Our target is the gamma subunit of sarcosine oxidase from an Alphaproteobacteria bacterium.

Target sequence: MDETRHSPLEDLLPWALPAEDGNPAVSLGELRFVQQIGLRLRPPMPAYIGGVPLPLQPNRVAVMRGVRTLWLGPDEWLITAAEGAAPDLLSWIRRAAADRRGEVTDLSASRIVIEIAGREARTLLEKGCGLDLHPRAFTAGCCAQTLFAKLPVIIDQINAAPSYRLFVRRSAARWLCDWLIDAAEEFRFTG

Starting minibinder sequence: DDDDDAELVARIEKGDKIYFFFEKDGKLVAKVADKDDDDLDDEYEEVEDDFDEVAEFLRKHFGIR

The predicted pose of the binder on its target:
């Protein structure tokens, strides 16, 4: 009945490779209940909407406190925030976009968000996609839409440690998580 | 001012400039740089009227004055 109370990943995550020093080479977690707001606007594109910054350069992320806005295309962004951060964000964005006849969509139930962190996190991601993830090409503040293990995903790099968020459709999330766990096994003894 | 107590709240690119917004003593202040400049000025500037929506969002949702 209530799908928001159960995740397809609840019996798999959190997960991490064993580590002698308490610092796993790869760790995986789920971010539950992430607010996700789709935004499309007509030109000219503003630097912010309702006071929320919009990245105007391709594949960049604008950050304001716990609100992260990902550039998905010339007229499209995904505004994300943790549960409880920026209450009523959807309503706020809808009001701000109304004067521009913007399209605002609640996508919070559409994608599962997997956190991936650890010193081998980048190498793990490289096993699943052809995106150049070398820090000179992809660093904190970058996002991308790509095929990962043949699944459409959005990748958001949170920091340079590194850590990442992967957004994947709900129906594919368990398969992707199983893939990640299996693929991470080669790093078992790197710590 | 070399005070490290200010917390970066937002970075907004507009035109040829990048605006860095900070919370300092519960108030919103900013530093400005040209897009091709490596360094920020040491001086904070008052937030201009062009950013009233930014200030309102931060005040409403994050309590910044």
């Amino acid at each position: 009945m209530d799908e928001t109370r159960h995740s397809p990943l609840e019996d798999l995550l959190p997960w991490a490779l064993p580590a002698e020093d308490g610092n796993p080479a790869v760790s995986l977690g789920e971010l539950r209940f992430v607010q996700q707001i789709g935004l499309r606007l007509r030109p000219p594109m503003p630097a912010y909407i309702g006071g929320v910054p919009l990245p105007l350069q391709p594949n960049r992320v604008a950050v304001m406190r716990g609100v992260r806005t990902l550039w998905l295309g010339p007229d499209e962004w995904l505004i994300t925030a943790a549960e409880g951060a920026a209450p009523d964000l959807l309503s706020w964005i809808r009001r701000a976009a109304a004067d521009r006849r913007g399209e605002v969509t609640d996508l919070s139930a559409s994608r599962i968000v997997i956190e991936i962190a650890g010193r081998e996190a980048r190498t793990l991601l490289e096993k699943g996609c052809g995106l150049d993830l070398h820090p000179r090409a992809f660093t904190a503040g970058c996002c991308a839409q790509t095929l990962f293990a043949k699944l459409p995903v959005i990748i958001d790099q949170i920091n340079a440690a590194p850590s990442y968020r992967l957004f994947v459709r709900r129906s594919a999330a368990r398969w992707l998580c199983d893939w990640l766990i299996d693929a991470a096994e080669e790093f078992r003894f790197t710590g | 001012d070399d005070d490290d107590d200010a917390e970066l709240v937002a970075r907004i690119e507009k035109g040829d400039k990048i605006y860095f917004f900070f919370e300092k003593d519960g108030k919103l202040v900013a530093k400005v740089a040209d897009k091709d400049d490596d360094d920020l000025d040491d001086e904070y500037e008052e937030v201009e009227d062009d950013f009233d929506e930014v200030a309102e969002f931060l005040r409403k949702h994050f309590g910044i004055r």

Every structure and binding effect here is computed, not measured.

## V9I

Let's flag V9I, in the binder's first strand: its predicted binding is probably indistinguishable from that of the starting design, our first template. Valine lies against target R65 and shares a backbone hydrogen bond with it. Isoleucine keeps both interactions and also reaches target M64, but the added contact brings no clear benefit. We keep valine.

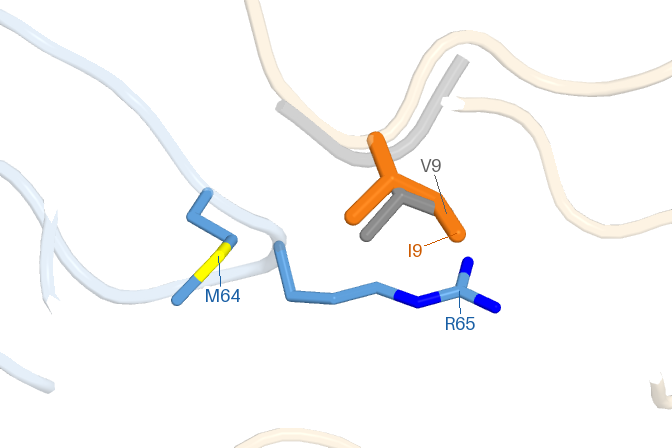
V9I beside target M64 and R65, with the old side chain in gray, the new one in orange and target residues in blue. The close-ups each come from a single predicted structure, whose polar contacts are dashed; the text goes by what most predictions agree on, which may be fewer bonds.

## H61F

A quick pass on H61F, in the binder's helix: it seems to help predicted binding. Histidine touches target A86 and W92 and hydrogen-bonds to the backbone of P87. Phenylalanine gives up that bond but rests against the same residues. Their side chains are largely nonpolar, so a more hydrophobic ring plausibly suits them better. This variant becomes the template.

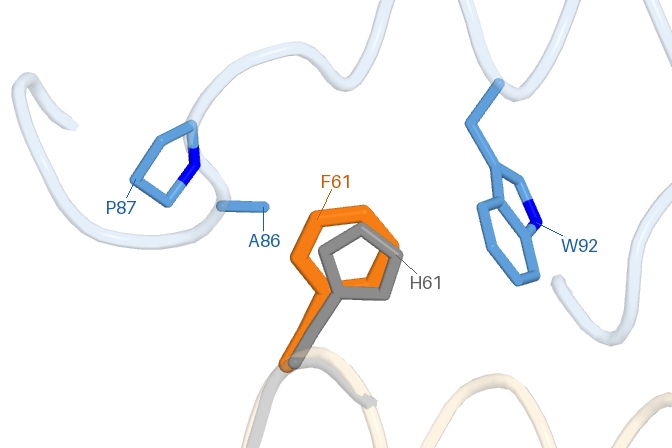
H61F with target A86, P87 and W92.

## V9I with F61 in place

On this new template, the V9I variant is predicted to show weaker binding. Isoleucine still touches target R65, but the backbone hydrogen bond is gone, and binder K14 loses contact with target A47. Perhaps the bulkier side chain now shifts the strand. Notice that the same mutation can behave differently as its background changes. Valine stays.

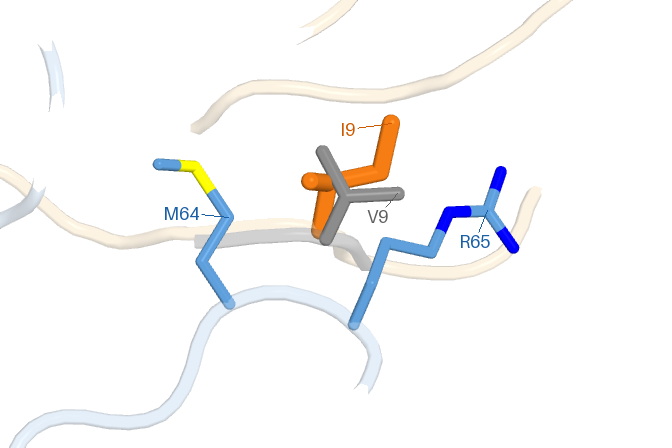
V9I next to target M64 and R65.

## V54S

Here V54S, in the helix, sharply lowers predicted binding. Valine nestles against target Y48 and G51, where a nonpolar side chain can cover an aromatic ring and exposed backbone. With serine, the binder cannot be placed reliably, so we have no new contacts to read. A small polar group probably covers this patch poorly, and we keep valine.

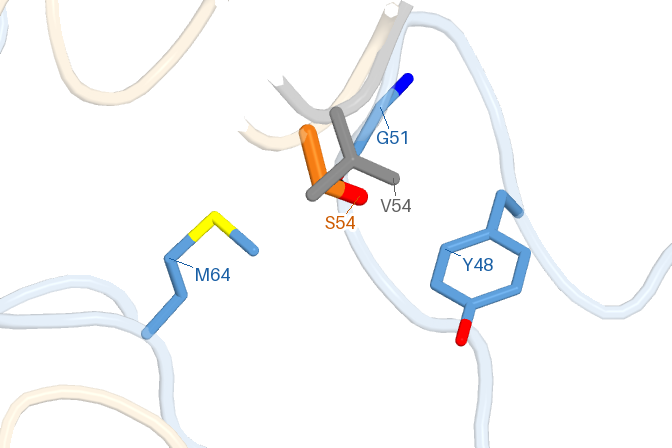
V54S with target Y48, G51 and M64.

## E56K

Predicted binding with E56K worsens. This helix position lies against target W92 whether it holds glutamate or lysine, so the contacts don't explain the loss. Reversing the charge may disturb the wider electrostatics, but that is a guess. The template is unchanged.

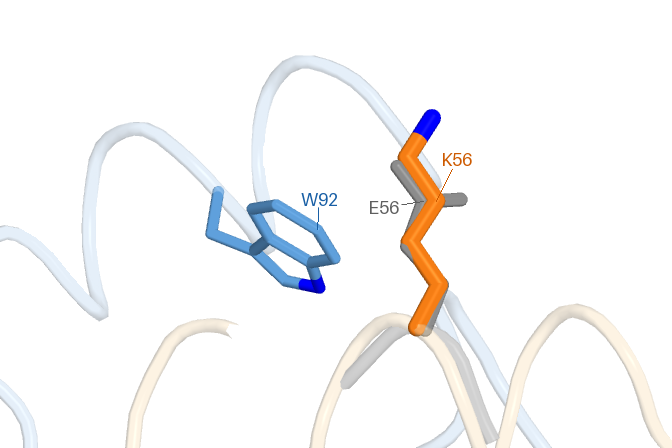
E56K beside target W92.

## E13I

Compared with the template, the binder carrying E13I shows essentially no change in predicted affinity. This first-strand glutamate only grazes target A47, L56 and Q57, and isoleucine just brushes A47 and Q57. There seems to be little surface here for a hydrophobic group to bury. We leave E13 alone.

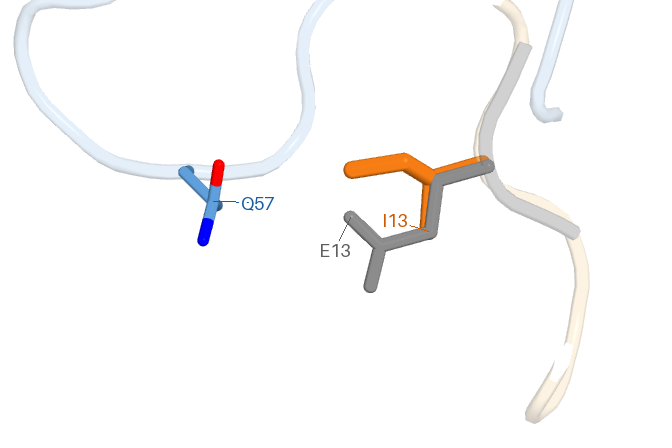
E13I near target Q57.

## F62A

Next we flag F62A, in the helix: probably far looser than the template, by prediction. Phenylalanine leans on target R65 and V67, whereas the alanine variant has no dependable bound arrangement. A methyl group likely cannot fill the space that the ring occupies against those side chains. F62 stays.

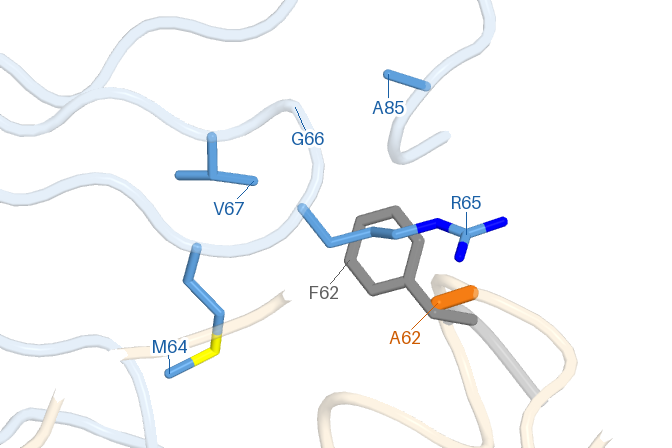
F62A among target M64, R65, G66, V67 and A85.

## E23D

A quick look at E23D, in the second strand: it seems to hurt predicted binding badly. Glutamate forms a salt bridge with target R65. Aspartate keeps the charge but is one methylene shorter, and the binder's placement becomes uncertain. That suggests reach matters as well as charge, and we retain glutamate.

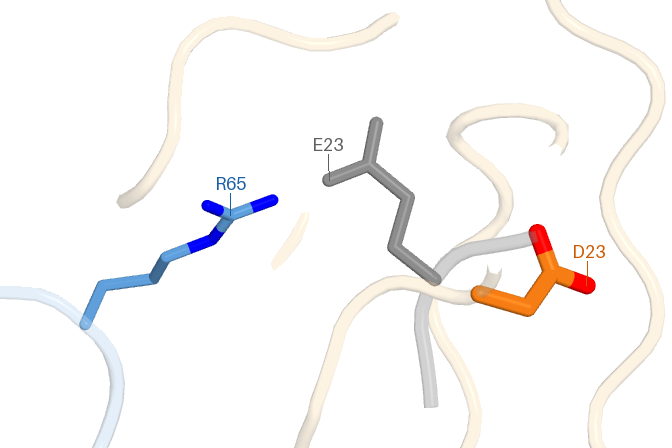
E23D near target R65, with the variant laid onto the template's pose.

## L58A

The L58A variant is predicted to show much stronger binding than the template. Leucine, in the helix, presses against target M64, while alanine hardly reaches it. But look at the rest of the binder: V9 and F62 now meet target M64, and E53 gains contact with target G50, although F62 lets go of target V67.

One reading is that leucine crowds the methionine, and trimming it lets the surrounding residues settle closer. L58A joins H61F in the template.

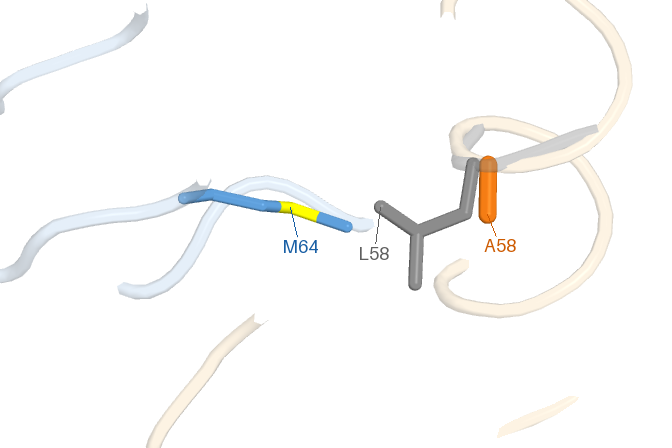
L58A beside target M64.

## E23D with A58 in place

Here E23D, made on the updated template, again greatly lowers predicted binding. Glutamate still pairs with target R65, and aspartate again leaves no trustworthy model of the complex. The gain from L58A apparently cannot make up for the shorter acid. E23 remains.

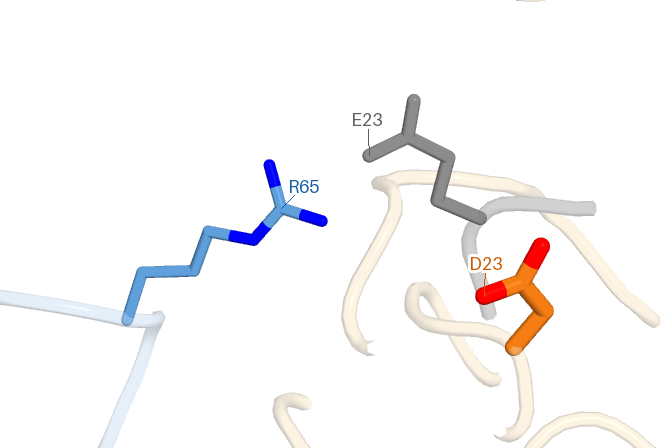
E23D and target R65, with the variant superimposed on the template's pose.

## R11T

Predicted binding with R11T holds. Arginine and threonine both make only glancing contact with target P53 and V63 from the first strand. Neither length nor positive charge seems to count for much at this position. With nothing gained, we keep arginine.

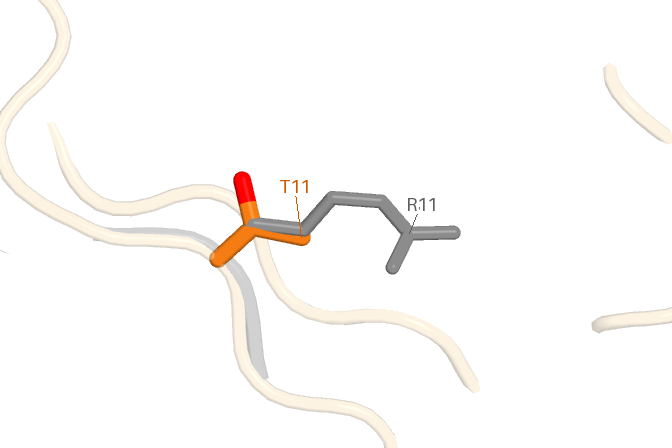
R11T, with no target residue close enough to be drawn.

## F51S

Relative to the template, the binder carrying F51S shows a large loss of predicted affinity. F51 sits in the loop before the helix, against target Y48. With serine, no convincing binding mode emerges. The likely cost is the broad nonpolar surface that phenylalanine offers the tyrosine, and we drop this mutation.

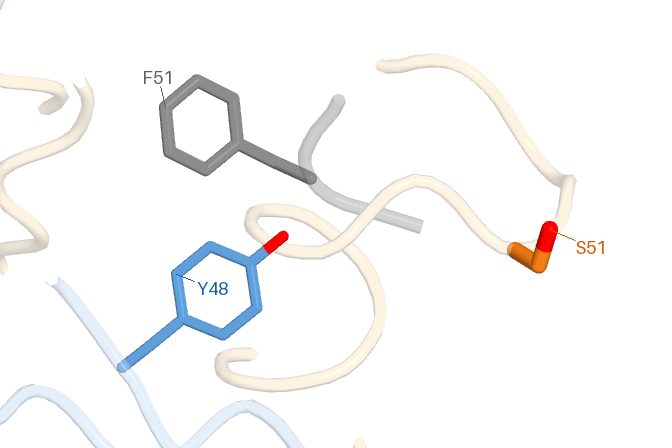
F51S near target Y48, with the variant laid onto the template's pose.

## E53H

Now we flag E53H, in the helix: its modelled binding is probably looser than the template's. Glutamate lies along target Y48 and G50, while histidine keeps only Y48. The lost contact may explain the decline, since a rigid ring could follow this target loop less easily than a flexible chain. Glutamate stays.

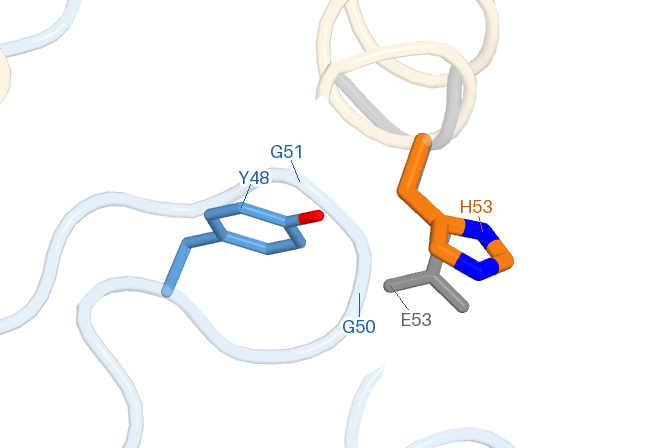
E53H with target Y48, G50 and G51.

## F51L

A quick pass on F51L: it seems to hurt predicted binding, though less than serine does. Leucine still reaches target Y48 from the loop, but binder V54 loses its own contact with that tyrosine. Hydrophobicity appears to do part of the job, with the aromatic ring's size and shape supplying the rest. We keep phenylalanine.

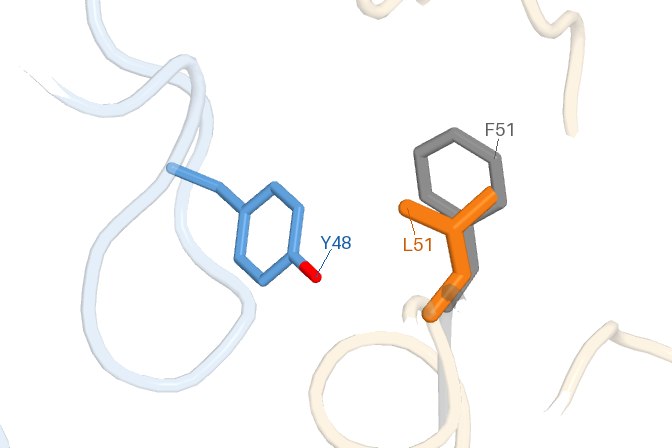
F51L beside target Y48.

## E23H

The E23H variant is expected to bind far more weakly than the template. Histidine has no negative charge to replace glutamate's salt bridge with target R65, and the predicted complex is unreliable. Taken with aspartate, this suggests that the position needs both the charge and the length of glutamate, which we retain.

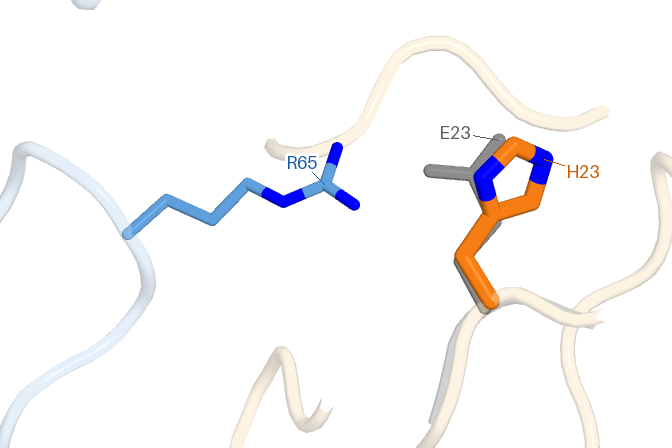
E23H and target R65, with the variant placed on the template's pose.

## F22Y

Here F22Y keeps predicted binding steady. Although this second-strand position is next to binder E23, neither ring makes a consistent contact with the target. The added hydroxyl presumably has nothing to engage across the interface, and we don't carry it forward.

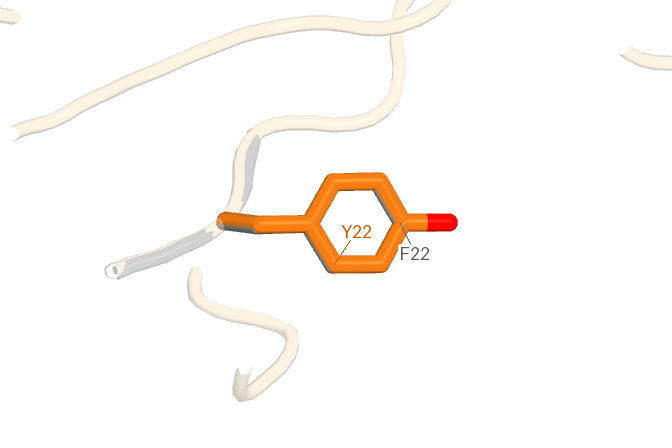
F22Y, with no target residue near enough to show.

## V54Q

Predicted binding with V54Q worsens greatly. Valine fits against target Y48 and G51, while glutamine leaves the binder without a well-defined position. Both the smaller serine and the longer glutamine are polar, so this helix site seems to favor a compact nonpolar group, though we cannot separate shape from polarity. Valine stays.

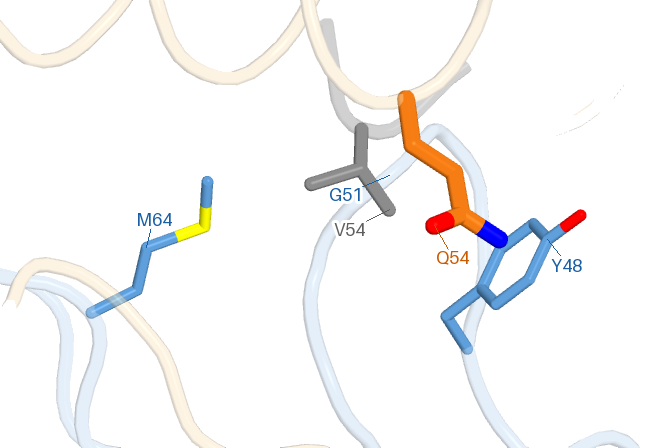
V54Q with target Y48, G51 and M64, the variant laid onto the template's pose.

## What the predictions favor

The best design carries H61F and L58A, and it is predicted to bind far better than the starting minibinder, with a confidently modelled interface.

Final sequence: DDDDDAELVARIEKGDKIYFFFEKDGKLVAKVADKDDDDLDDEYEEVEDDFDEVAEFARKFFGIR

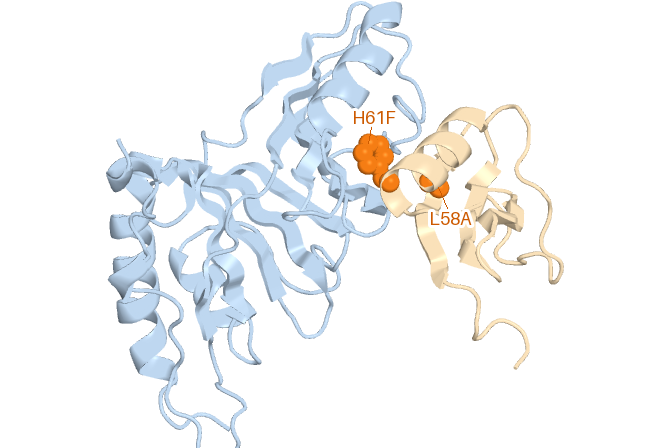
The whole final complex, with the target in pale blue, the binder in pale orange and the side chains from L58A and H61F as orange spheres.

So what does this target want? Around target R65, the predictions favor a long acidic side chain at binder position 23 and a large ring at 62. Binder E7 also forms a salt bridge with that arginine, and V9 pairs with its backbone. Around target Y48, they favor an aromatic residue at binder position 51, glutamate over histidine at 53 and a compact hydrophobe at 54.

Along the binder's helix, they favor phenylalanine at 61, facing target A86, P87 and W92, and a small residue at 58, apparently to leave room for target M64. Binder F57 spans a broad hydrophobic patch that includes target V52, M64, V67, L89 and W92. Its importance, like that of E7, is inferred from contacts alone.

The predictions argue against polar replacements at binder positions 51 and 54, shortening or neutralizing E23, and stripping the ring from F62. Lysine at 56 is also disfavored, and isoleucine at 9 is neutral at best. The mutations tried at 11, 13 and 22, where the binder scarcely meets the target, make little predicted difference.